# Varying a minibinder against a CheW-like protein

The target is the CheW-like domain-containing protein of the Solemya velum gill symbiont.

Target sequence: MQLAAQENPLFQVEVESRREAFVGFSLCGTDYLAPLASVPEIIRIPENFVPVPGVKKWMAGLANVRGALLPLVDFQQFLCQQSVHLSSAARVLVIDHADLRTGLIVPMAHGLIYLDSMEQLTGEGESIRAEERDWKLLDMEWLVTNQDFRQAAT

Starting binder sequence: SIRERLIVELIEKVLKLERAARHLFYRIMAQNLGVSAKEFVELMRKAGASEEDIKEALESVREANPEVYEKFKKGETEAEFSDEVIKKVIKLMN

The two are predicted to dock like this:
């Protein structure tokens, strides 16, 4: 094996670490992280929310957020078939990823969680340990390409 | 009827939305108004939709859920939206 950048045979490459922000939230008994870039806004359930009965169980309804119509998805119902209680702790994660804009209703949001590159790498395939909690990274590409989700969200 | 007038008003507002929102509403309307595809086409024409708009709407429903589209053609979808729900949705668009 030949080491590139051979000015010194014991050369070591420093791993650059950058902290990245994620939105932490809970549902289905699990704590999740979504990249902050995919969740530009976290809001309370809008007062103008209109329930839409008879569509997919996880299609909770519609709201107007800043002049744009936003479908609201009961994300707990989508992932584990348990409806979110619309308590004062419930939040809407406004998702804006790829060509999809929707609101995910979750029973609780934890705000921002910061991870460096090593924390993200060591969590591959399993939970990520940060801030004394175990988190699962939400796969945004899986979510926005899921056909059942898209039928409710697009 | 009153319901038909409300549906025409809803479609008029939907036609003015950007593409992603239009397609969302075509799917919502096809599943929840309790009208057949033929009735929906007539209501779209009353709302001022072009033949291109109508084709876009029907294709959007079919692409999203072919099973729902087959029920929609046969007039077998449920009227899940009451007149009051339709009024509330229209108000969201104002």
């Amino acid at each position: 094996m030949q080491l590139a950048a051979q000015e010194n045979p014991l050369f070591q490459v420093e791993v650059e670490s950058r902290r990245e922000a994620f939105v932490g939230f809970s549902l289905c008994g699990t704590d999740y992280l979504a990249p902050l870039a995919s969740v530009p806004e976290i809001i309370r359930i809008p007062e103008n929310f209109v329930p839409v009965p008879g569509v997919k169980k996880w299609m909770a309804g519609l709201a107007n957020v800043r002049g744009a119509l936003l479908p609201l998805v009961d994300f707990q119902q989508f992932l584990c078939q348990q409806s979110v209680h619309l308590s004062s702790a419930a939040r809407v994660l406004v998702i804006d990823h790829a060509d999809l804009r929707t609101g995910l209703i979750v029973p609780m949001a934890h705000g921002l969680i910061y991870l460096d590159s090593m924390e993200q790498l060591t969590g591959e395939g399993e939970s990520i340990r940060a801030e004394e909690r175990d988190w699962k990274l939400l796969d945004m590409e899986w979510l926005v390409t899921n056909q059942d989700f898209r039928q409710a969200a697009t | 009827s009153i319901r038909e007038r409300l549906i025409v008003e809803l479609i008029e507002k939907v036609l003015k939305l950007e593409r992603a929102a239009r397609h969302l509403f075509y799917r919502i309307m096809a599943q929840n108004l309790g009208v057949s595809a033929k009735e929906f086409v007539e209501l779209m024409r009353k709302a001022g939709a072009s033949e291109e708009d109508i084709k876009e709407a029907l294709e959007s429903v079919r692409e999203a859920n072919p099973e729902v589209y087959e029920k929609f053609k046969k007039g077998e979808t449920e009227a899940e939206f009451s007149d009051e729900v339709i009024k509330k949705v229209i108000k969201l668009m104002n």

Every structure and outcome here is a computer prediction, and no binding has been measured.

## 1. His23 to Gln

The first mutant changes binder His23, a helix 2 residue that grazes target Thr154, to Gln. Predicted binding is weaker, so the starting sequence remains the working design. The mutant cannot be placed reliably on the target, which so marginal a contact does not explain.

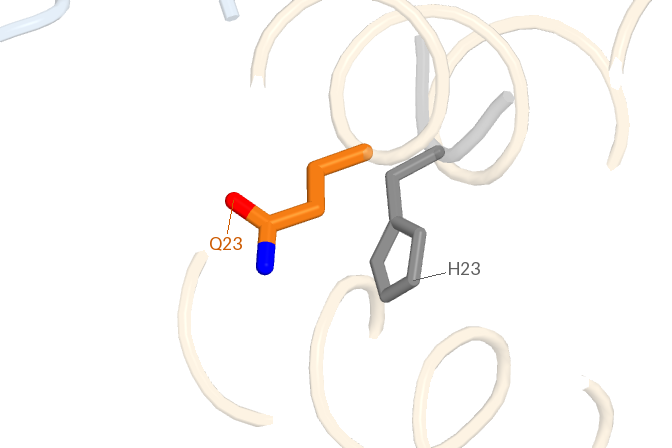
His23 to Gln, with the old side chain gray and the new one orange; target residues, otherwise blue, are too distant to appear. Only one of the repeated predictions is pictured each time, with dashes for its possible hydrogen bonds; the text follows the consensus of the predictions, so the two can differ.

## 2. Leu24 to Ser, Phe25 to Trp, Glu80 to Asp, Lys88 to Phe

Binder Leu24 rests on target Pro71 and Thr154, and Phe25 on target Leu62 and Leu69. Lys88 brushes target Val50, while Glu80 has no regular partner. With all four changed, the mutant ranks lower and has no dependable docking position. Serine may remove useful nonpolar surface, but its effect cannot be separated from the others.

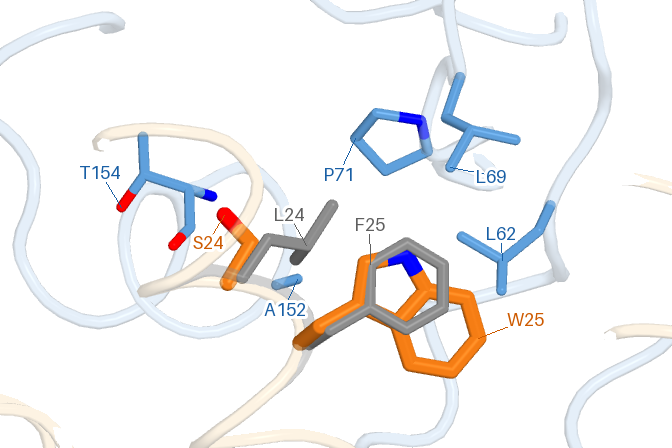
Leu24 to Ser and Phe25 to Trp, overlaid on the earlier pose near target Leu62, Leu69, Pro71 and Thr154.

## 3. Lys88 to Leu

Lys88, in binder helix 6 at the edge of target Val50, now changes alone. Predicted affinity falls, and the binding mode becomes uncertain. Leucine would seem a natural neighbor for valine, so the contacts offer no clear reason.

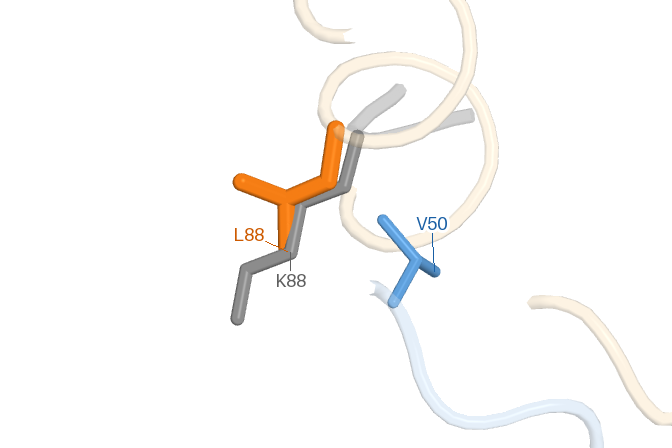
Lys88 to Leu beside target Val50.

## 4. Phe25 to Met

In binder helix 2, methionine replaces the ring lying against target Leu62 and Leu69. Predicted binding is much stronger, and this becomes the working design. Met25 keeps only the Leu69 contact. The gain probably reflects fit, with a slim, flexible side chain settling against this leucine more easily than a rigid ring.

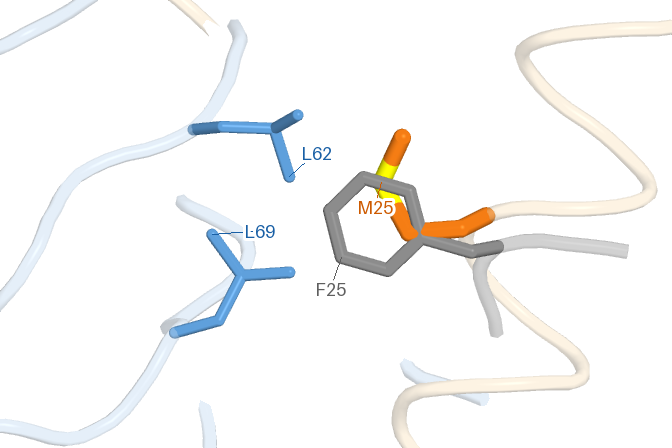
Phe25 to Met with target Leu62 and Leu69.

## 5. Ala20 to Ser

This change adds a hydroxyl to binder Ala20, which just reaches target Thr154 from helix 2. The ranking hardly moves, and alanine stays. Ser20 finds no lasting partner. Elsewhere, binder Phe81 gains a contact with target Pro53 while binder Gln31 loses its hydrogen bond to target Gly54, and these may offset each other.

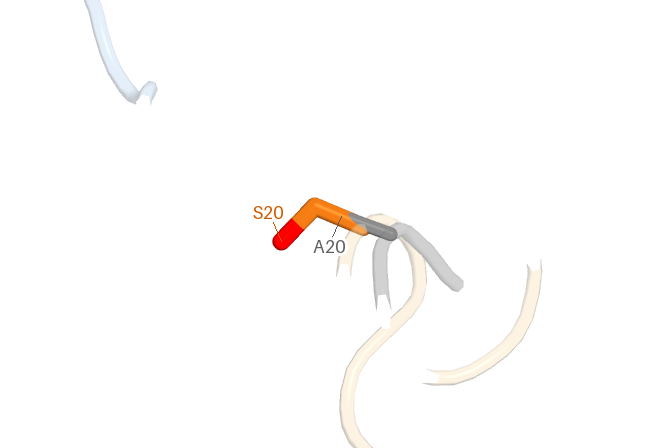
Ala20 to Ser, with no target residue near enough to show.

## 6. Leu24 to Phe, Glu80 to Ser, Phe81 to Trp, Val85 to Glu

Binder Leu24 sits on target Pro71 and Thr154, and Phe81 on target Val52. Glu80 and Val85 skim target Pro53 and Val50, respectively. The combination ranks far lower.

Yet Phe24 adds target Met59 and Leu62, and both Trp81 and Glu85 lie against target Pro53, which Ser80 still skims. Binder Gln31 loses its bond to target Gly54. Crowding at 24 or a carboxylate against nonpolar surface at 85 could outweigh the added contact.

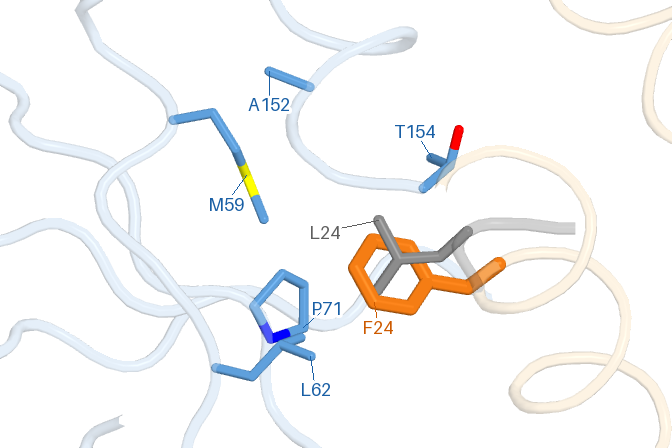
Leu24 to Phe among target Met59, Leu62, Pro71 and Thr154.

## 7. Gln31 to Trp

Binder Gln31, in helix 2, hydrogen-bonds to the backbone of target Gly54. With tryptophan there, predicted affinity rises, and the change is carried forward. The indole lies on target Gly54 and Val55, while binder Arg27 and Val68 gain packing with target Thr154 and Val55, respectively. Covering this loop with a broad ring seems worth more than the hydrogen bond.

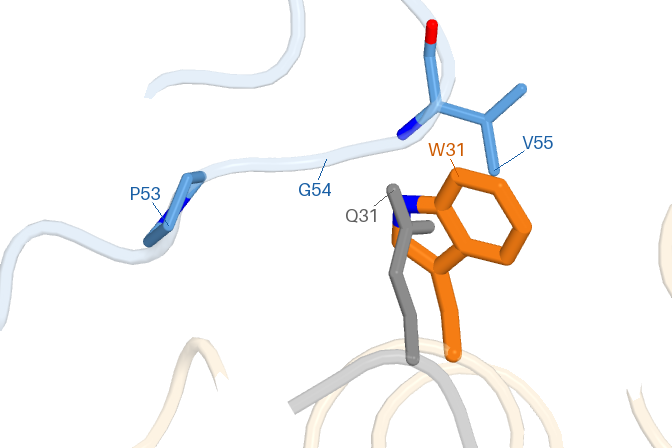
Gln31 to Trp at target Pro53, Gly54 and Val55.

## 8. Glu80 to Lys

This change reverses the charge of a binder loop residue that now leans on target Pro53. Predicted binding is essentially unchanged, so Glu80 stays. Lysine makes the same contact, suggesting that charge matters little here.

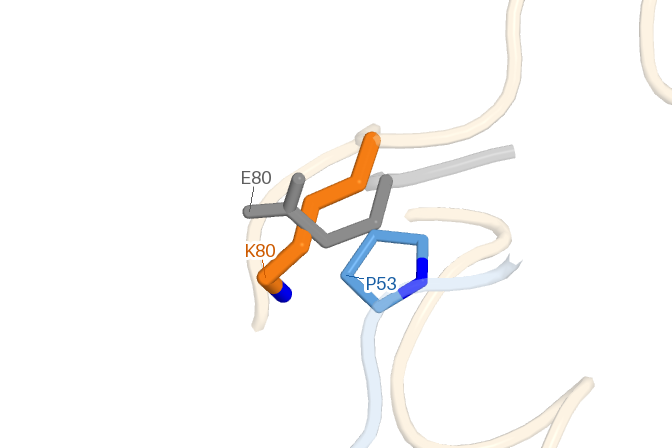
Glu80 to Lys next to target Pro53.

## 9. Leu24 to Lys, Arg27 to Tyr, Phe81 to Ile, Leu92 to His

Binder Leu92, in helix 6, nestles among target Asn48, Val50, Leu62, Ala63 and Leu69, with a backbone hydrogen bond to Asn64. Leu24 touches target Pro71 and Thr154, Arg27 that same threonine, and Phe81 target Val52. Predicted affinity falls sharply, and no convincing complex emerges. Polar groups at the two leucine sites are plausible causes, though neither is tested alone here.

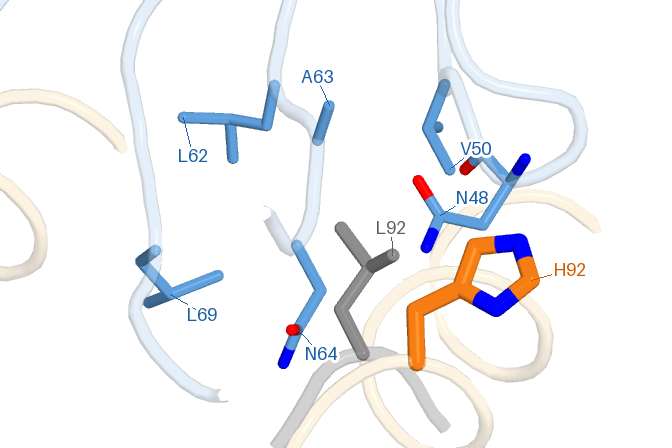
Leu92 to His, overlaid on the earlier pose among target Asn48, Val50, Leu62, Ala63, Asn64 and Leu69.

## 10. Arg27 to Asn, Val61 to Ile, Glu80 to Val, Met93 to Phe

Binder Arg27 contacts target Thr154, Glu80 meets target Pro53, and Met93 grazes target Leu69. Val61 has no consistent partner. This mutant ranks far below the working design.

Asn27 lets go of the threonine, while the other replacements behave much as before. Binder Trp31, Asn32 and Val68 lose contacts with target Gly54, Pro53 and Val55, respectively. A looser hold on that loop may explain the drop, but no single change can be blamed.

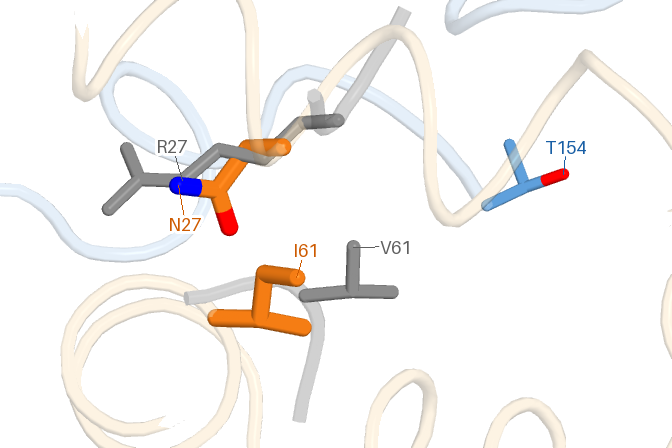
Arg27 to Asn and Val61 to Ile, with target Thr154.

## 11. Leu24 to Arg

Only binder Leu24, against target Pro71 and Thr154, changes here. Predicted binding is much weaker. Arginine keeps both contacts and adds a hydrogen bond to the backbone of target Arg101, while binder Val68 leaves target Val55. The new bond probably cannot repay the cost of putting a long, charged side chain in a nonpolar site.

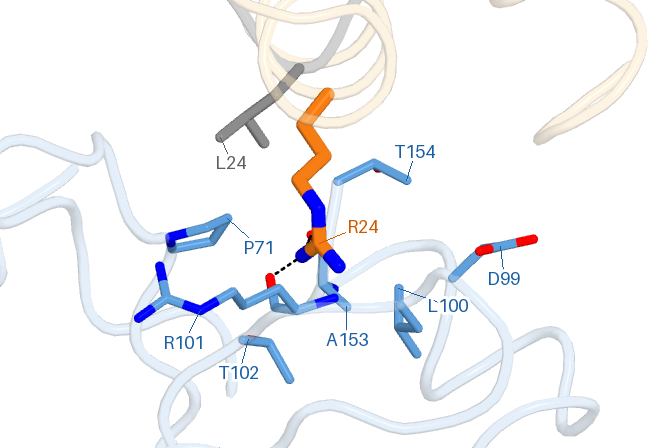
Leu24 to Arg near target Pro71, Arg101 and Thr154.

## 12. Ala64 to Ile

Ala64, in binder helix 4, lightly touches target Gln151. Enlarging it leaves predicted affinity about level, and the change is not kept. Ile64 packs against that glutamine and makes a backbone hydrogen bond to it, but these contacts apparently add little on their own.

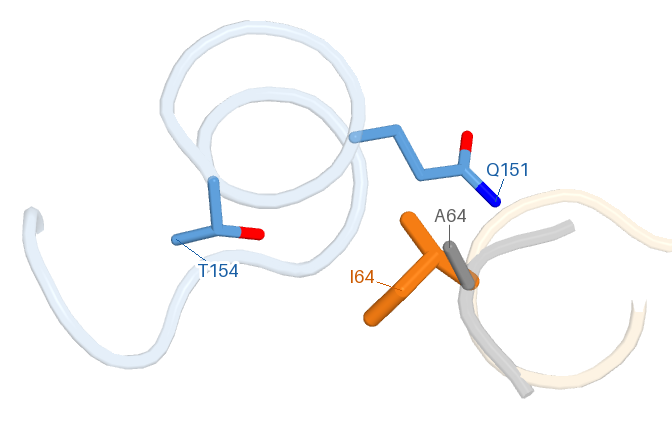
Ala64 to Ile with target Gln151 and Thr154.

## 13. Ala20 to Tyr, Ala64 to Ile, Glu80 to Lys, Phe81 to Trp

Binder Ala20 has no stable contact, Ala64 brushes target Gln151, and Glu80 and Phe81 rest on target Pro53 and Val52, respectively. The mutant ranks higher, and all four changes enter the working design.

The binder shifts. Tyr20 reaches target Pro71, Leu100 and Arg101, Ile64 engages target Arg150 and Gln151, and Lys80 moves to target Gly54. Trp81 covers target Val52 and Pro53 and hydrogen-bonds to the proline's backbone. Binder Leu17, Glu18 and Leu24 pick up target Leu69, Arg101 and Ala153, respectively. In exchange, binder Leu24 and Arg27 lose their packing with target Thr154, and Ile28 leaves target Leu62.

Since Ile64 and Lys80 are each neutral alone, the new aromatic rings are the likelier contributors, although the changes may cooperate.

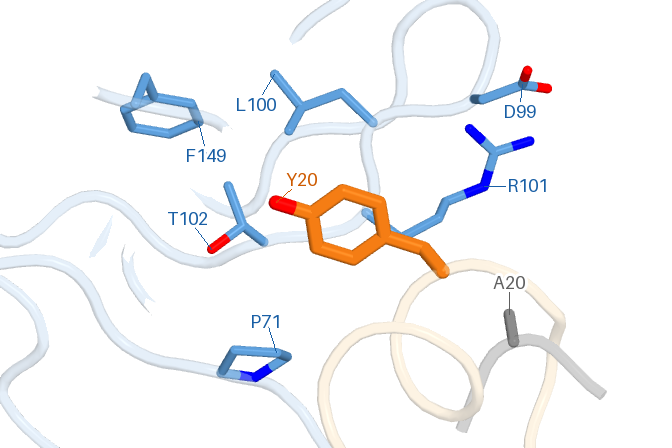
Ala20 to Tyr near target Pro71, Leu100 and Arg101.

## 14. Met25 to His

Histidine replaces the binder methionine lying on target Leu69. Predicted affinity falls steeply. His25 touches target Ala68 and Leu69 and bonds to the latter's backbone, but binder Glu18 and Tyr20 both lose target Arg101, and Tyr20 also loses target Pro71. A rigid, polar ring seems to suit this site poorly and to disturb nearby packing.

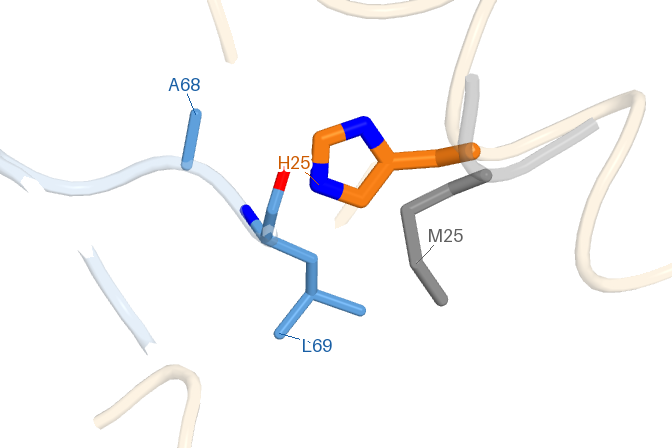
Met25 to His at target Ala68 and Leu69, with the old binder overlaid on the new pose.

## 15. Glu18 to Arg

Glu18, in a binder loop, lies against target Arg101. Reversing its charge makes the mutant rank much lower. Arg18 holds no persistent contact, most likely because attraction to the target arginine has become repulsion.

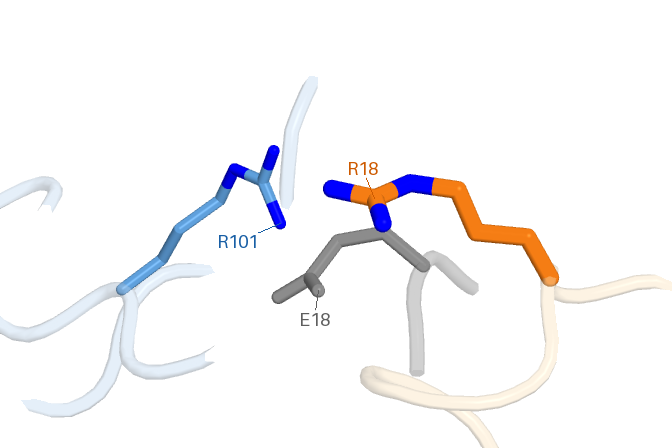
Glu18 to Arg beside target Arg101.

## 16. Tyr20 to Asn

This change removes the binder ring spanning target Pro71, Leu100 and Arg101. The result is weaker predicted binding. Asn20 only grazes target Asp99. Binder Glu18 loses target Arg101, Asn65 loses its bond to target Thr154, and Ile28 trades target Val55 for Leu62. Asparagine is probably too short and polar to cover this patch, which supports a role for the tyrosine itself.

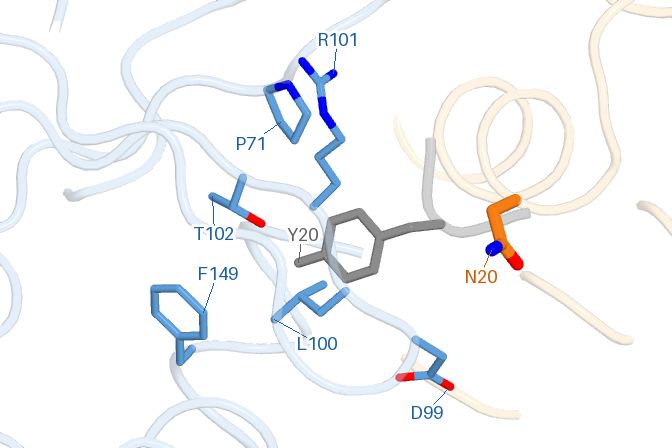
Tyr20 to Asn near target Pro71, Asp99, Leu100 and Arg101.

## 17. Met25 to Ile, Arg27 to Lys, Asn65 to Thr, Leu92 to Ser

Binder Met25 touches target Leu69, Arg27 skims the target's C-terminal stretch, and Asn65 bonds to target Thr154. Leu92 fills the site around target Val50, Leu62 and Leu69. Predicted binding is far weaker, with no trustworthy placement of the binder. Losing the well-enclosed leucine is a likely cause, though the other changes may contribute.

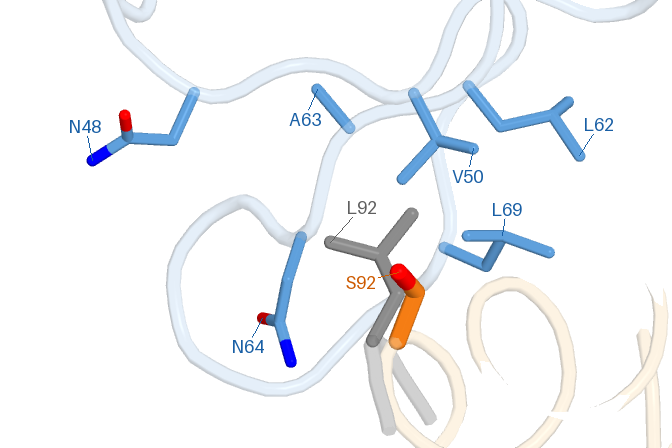
Leu92 to Ser among target Asn48, Val50, Leu62, Ala63, Asn64 and Leu69.

## 18. Tyr20 to Glu, Asn32 to Gln, Ile64 to Lys, Val89 to Leu

Binder Tyr20 covers target Pro71, Leu100 and Arg101, and Asn32 bonds to the backbone of target Gly54. Ile64 meets target Arg150 and Gln151, and Val89 target Leu62. This mutant ranks far lower.

The binder repositions, with Glu20 disengaged and Lys64 making only glancing contact. Gln32 bonds to the backbone of target Pro53, and Leu89 moves to target Val50. Binder Leu17, Glu18 and Leu24 lose the contacts gained in mutant 13. Removing the tyrosine probably matters, as may placing lysine near target Arg150.

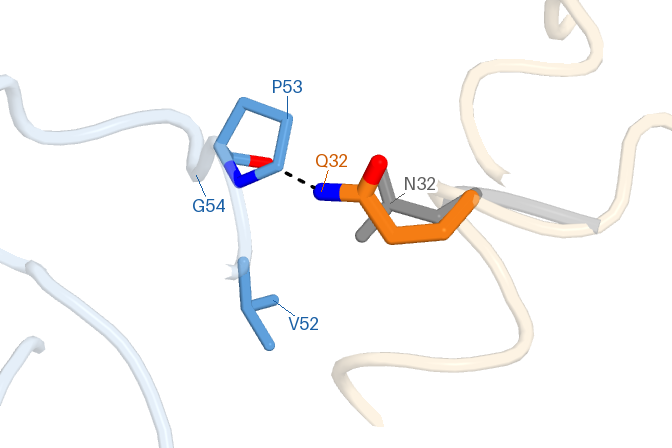
Asn32 to Gln at target Val52, Pro53 and Gly54, with the old binder overlaid on the new pose.

## The final design and what the target wants

Mutant 13 is the best overall, ranking far above the start with a confidently predicted interface. It carries Ala20 to Tyr, Phe25 to Met, Gln31 to Trp, Ala64 to Ile, Glu80 to Lys and Phe81 to Trp.

Final binder sequence: SIRERLIVELIEKVLKLERYARHLMYRIMAWNLGVSAKEFVELMRKAGASEEDIKEALESVREINPEVYEKFKKGETEAKWSDEVIKKVIKLMN

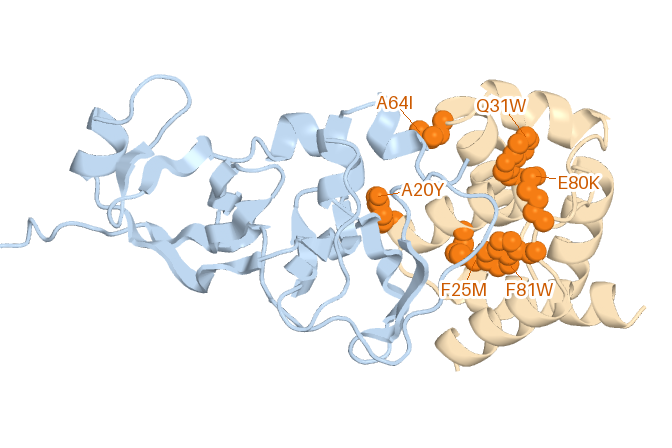
The final complex, with the target pale blue, the binder pale orange and side chains that differ from the start as orange spheres.

The predictions favor nonpolar side chains of moderate size against the target's strand residues Leu62, Leu69 and Pro71. The binder supplies flexible Met25, along with Leu24 and Leu92, although Leu92 is only varied in combination. Beside this core, they favor an aromatic ring at binder position 20 and an acidic residue at 18, both facing target Arg101.

Tryptophan is favored over glutamine at binder position 31, though in the final pose it lies on target Thr154. Binder Asn32 and Trp81 hold the target's Val52 to Gly54 loop through packing and hydrogen bonds to its backbone, but their separate contributions are untested. Binder position 80 accepts either charge, and 64 either alanine or isoleucine.

The predictions argue against a positive charge at binder position 18 or 24, a rigid ring at 25, and a short polar residue in place of Tyr20. They also favor keeping His23 and Lys88, despite their modest contacts. Extra hydrogen bonds do not appear to compensate for a side chain that fits its site poorly.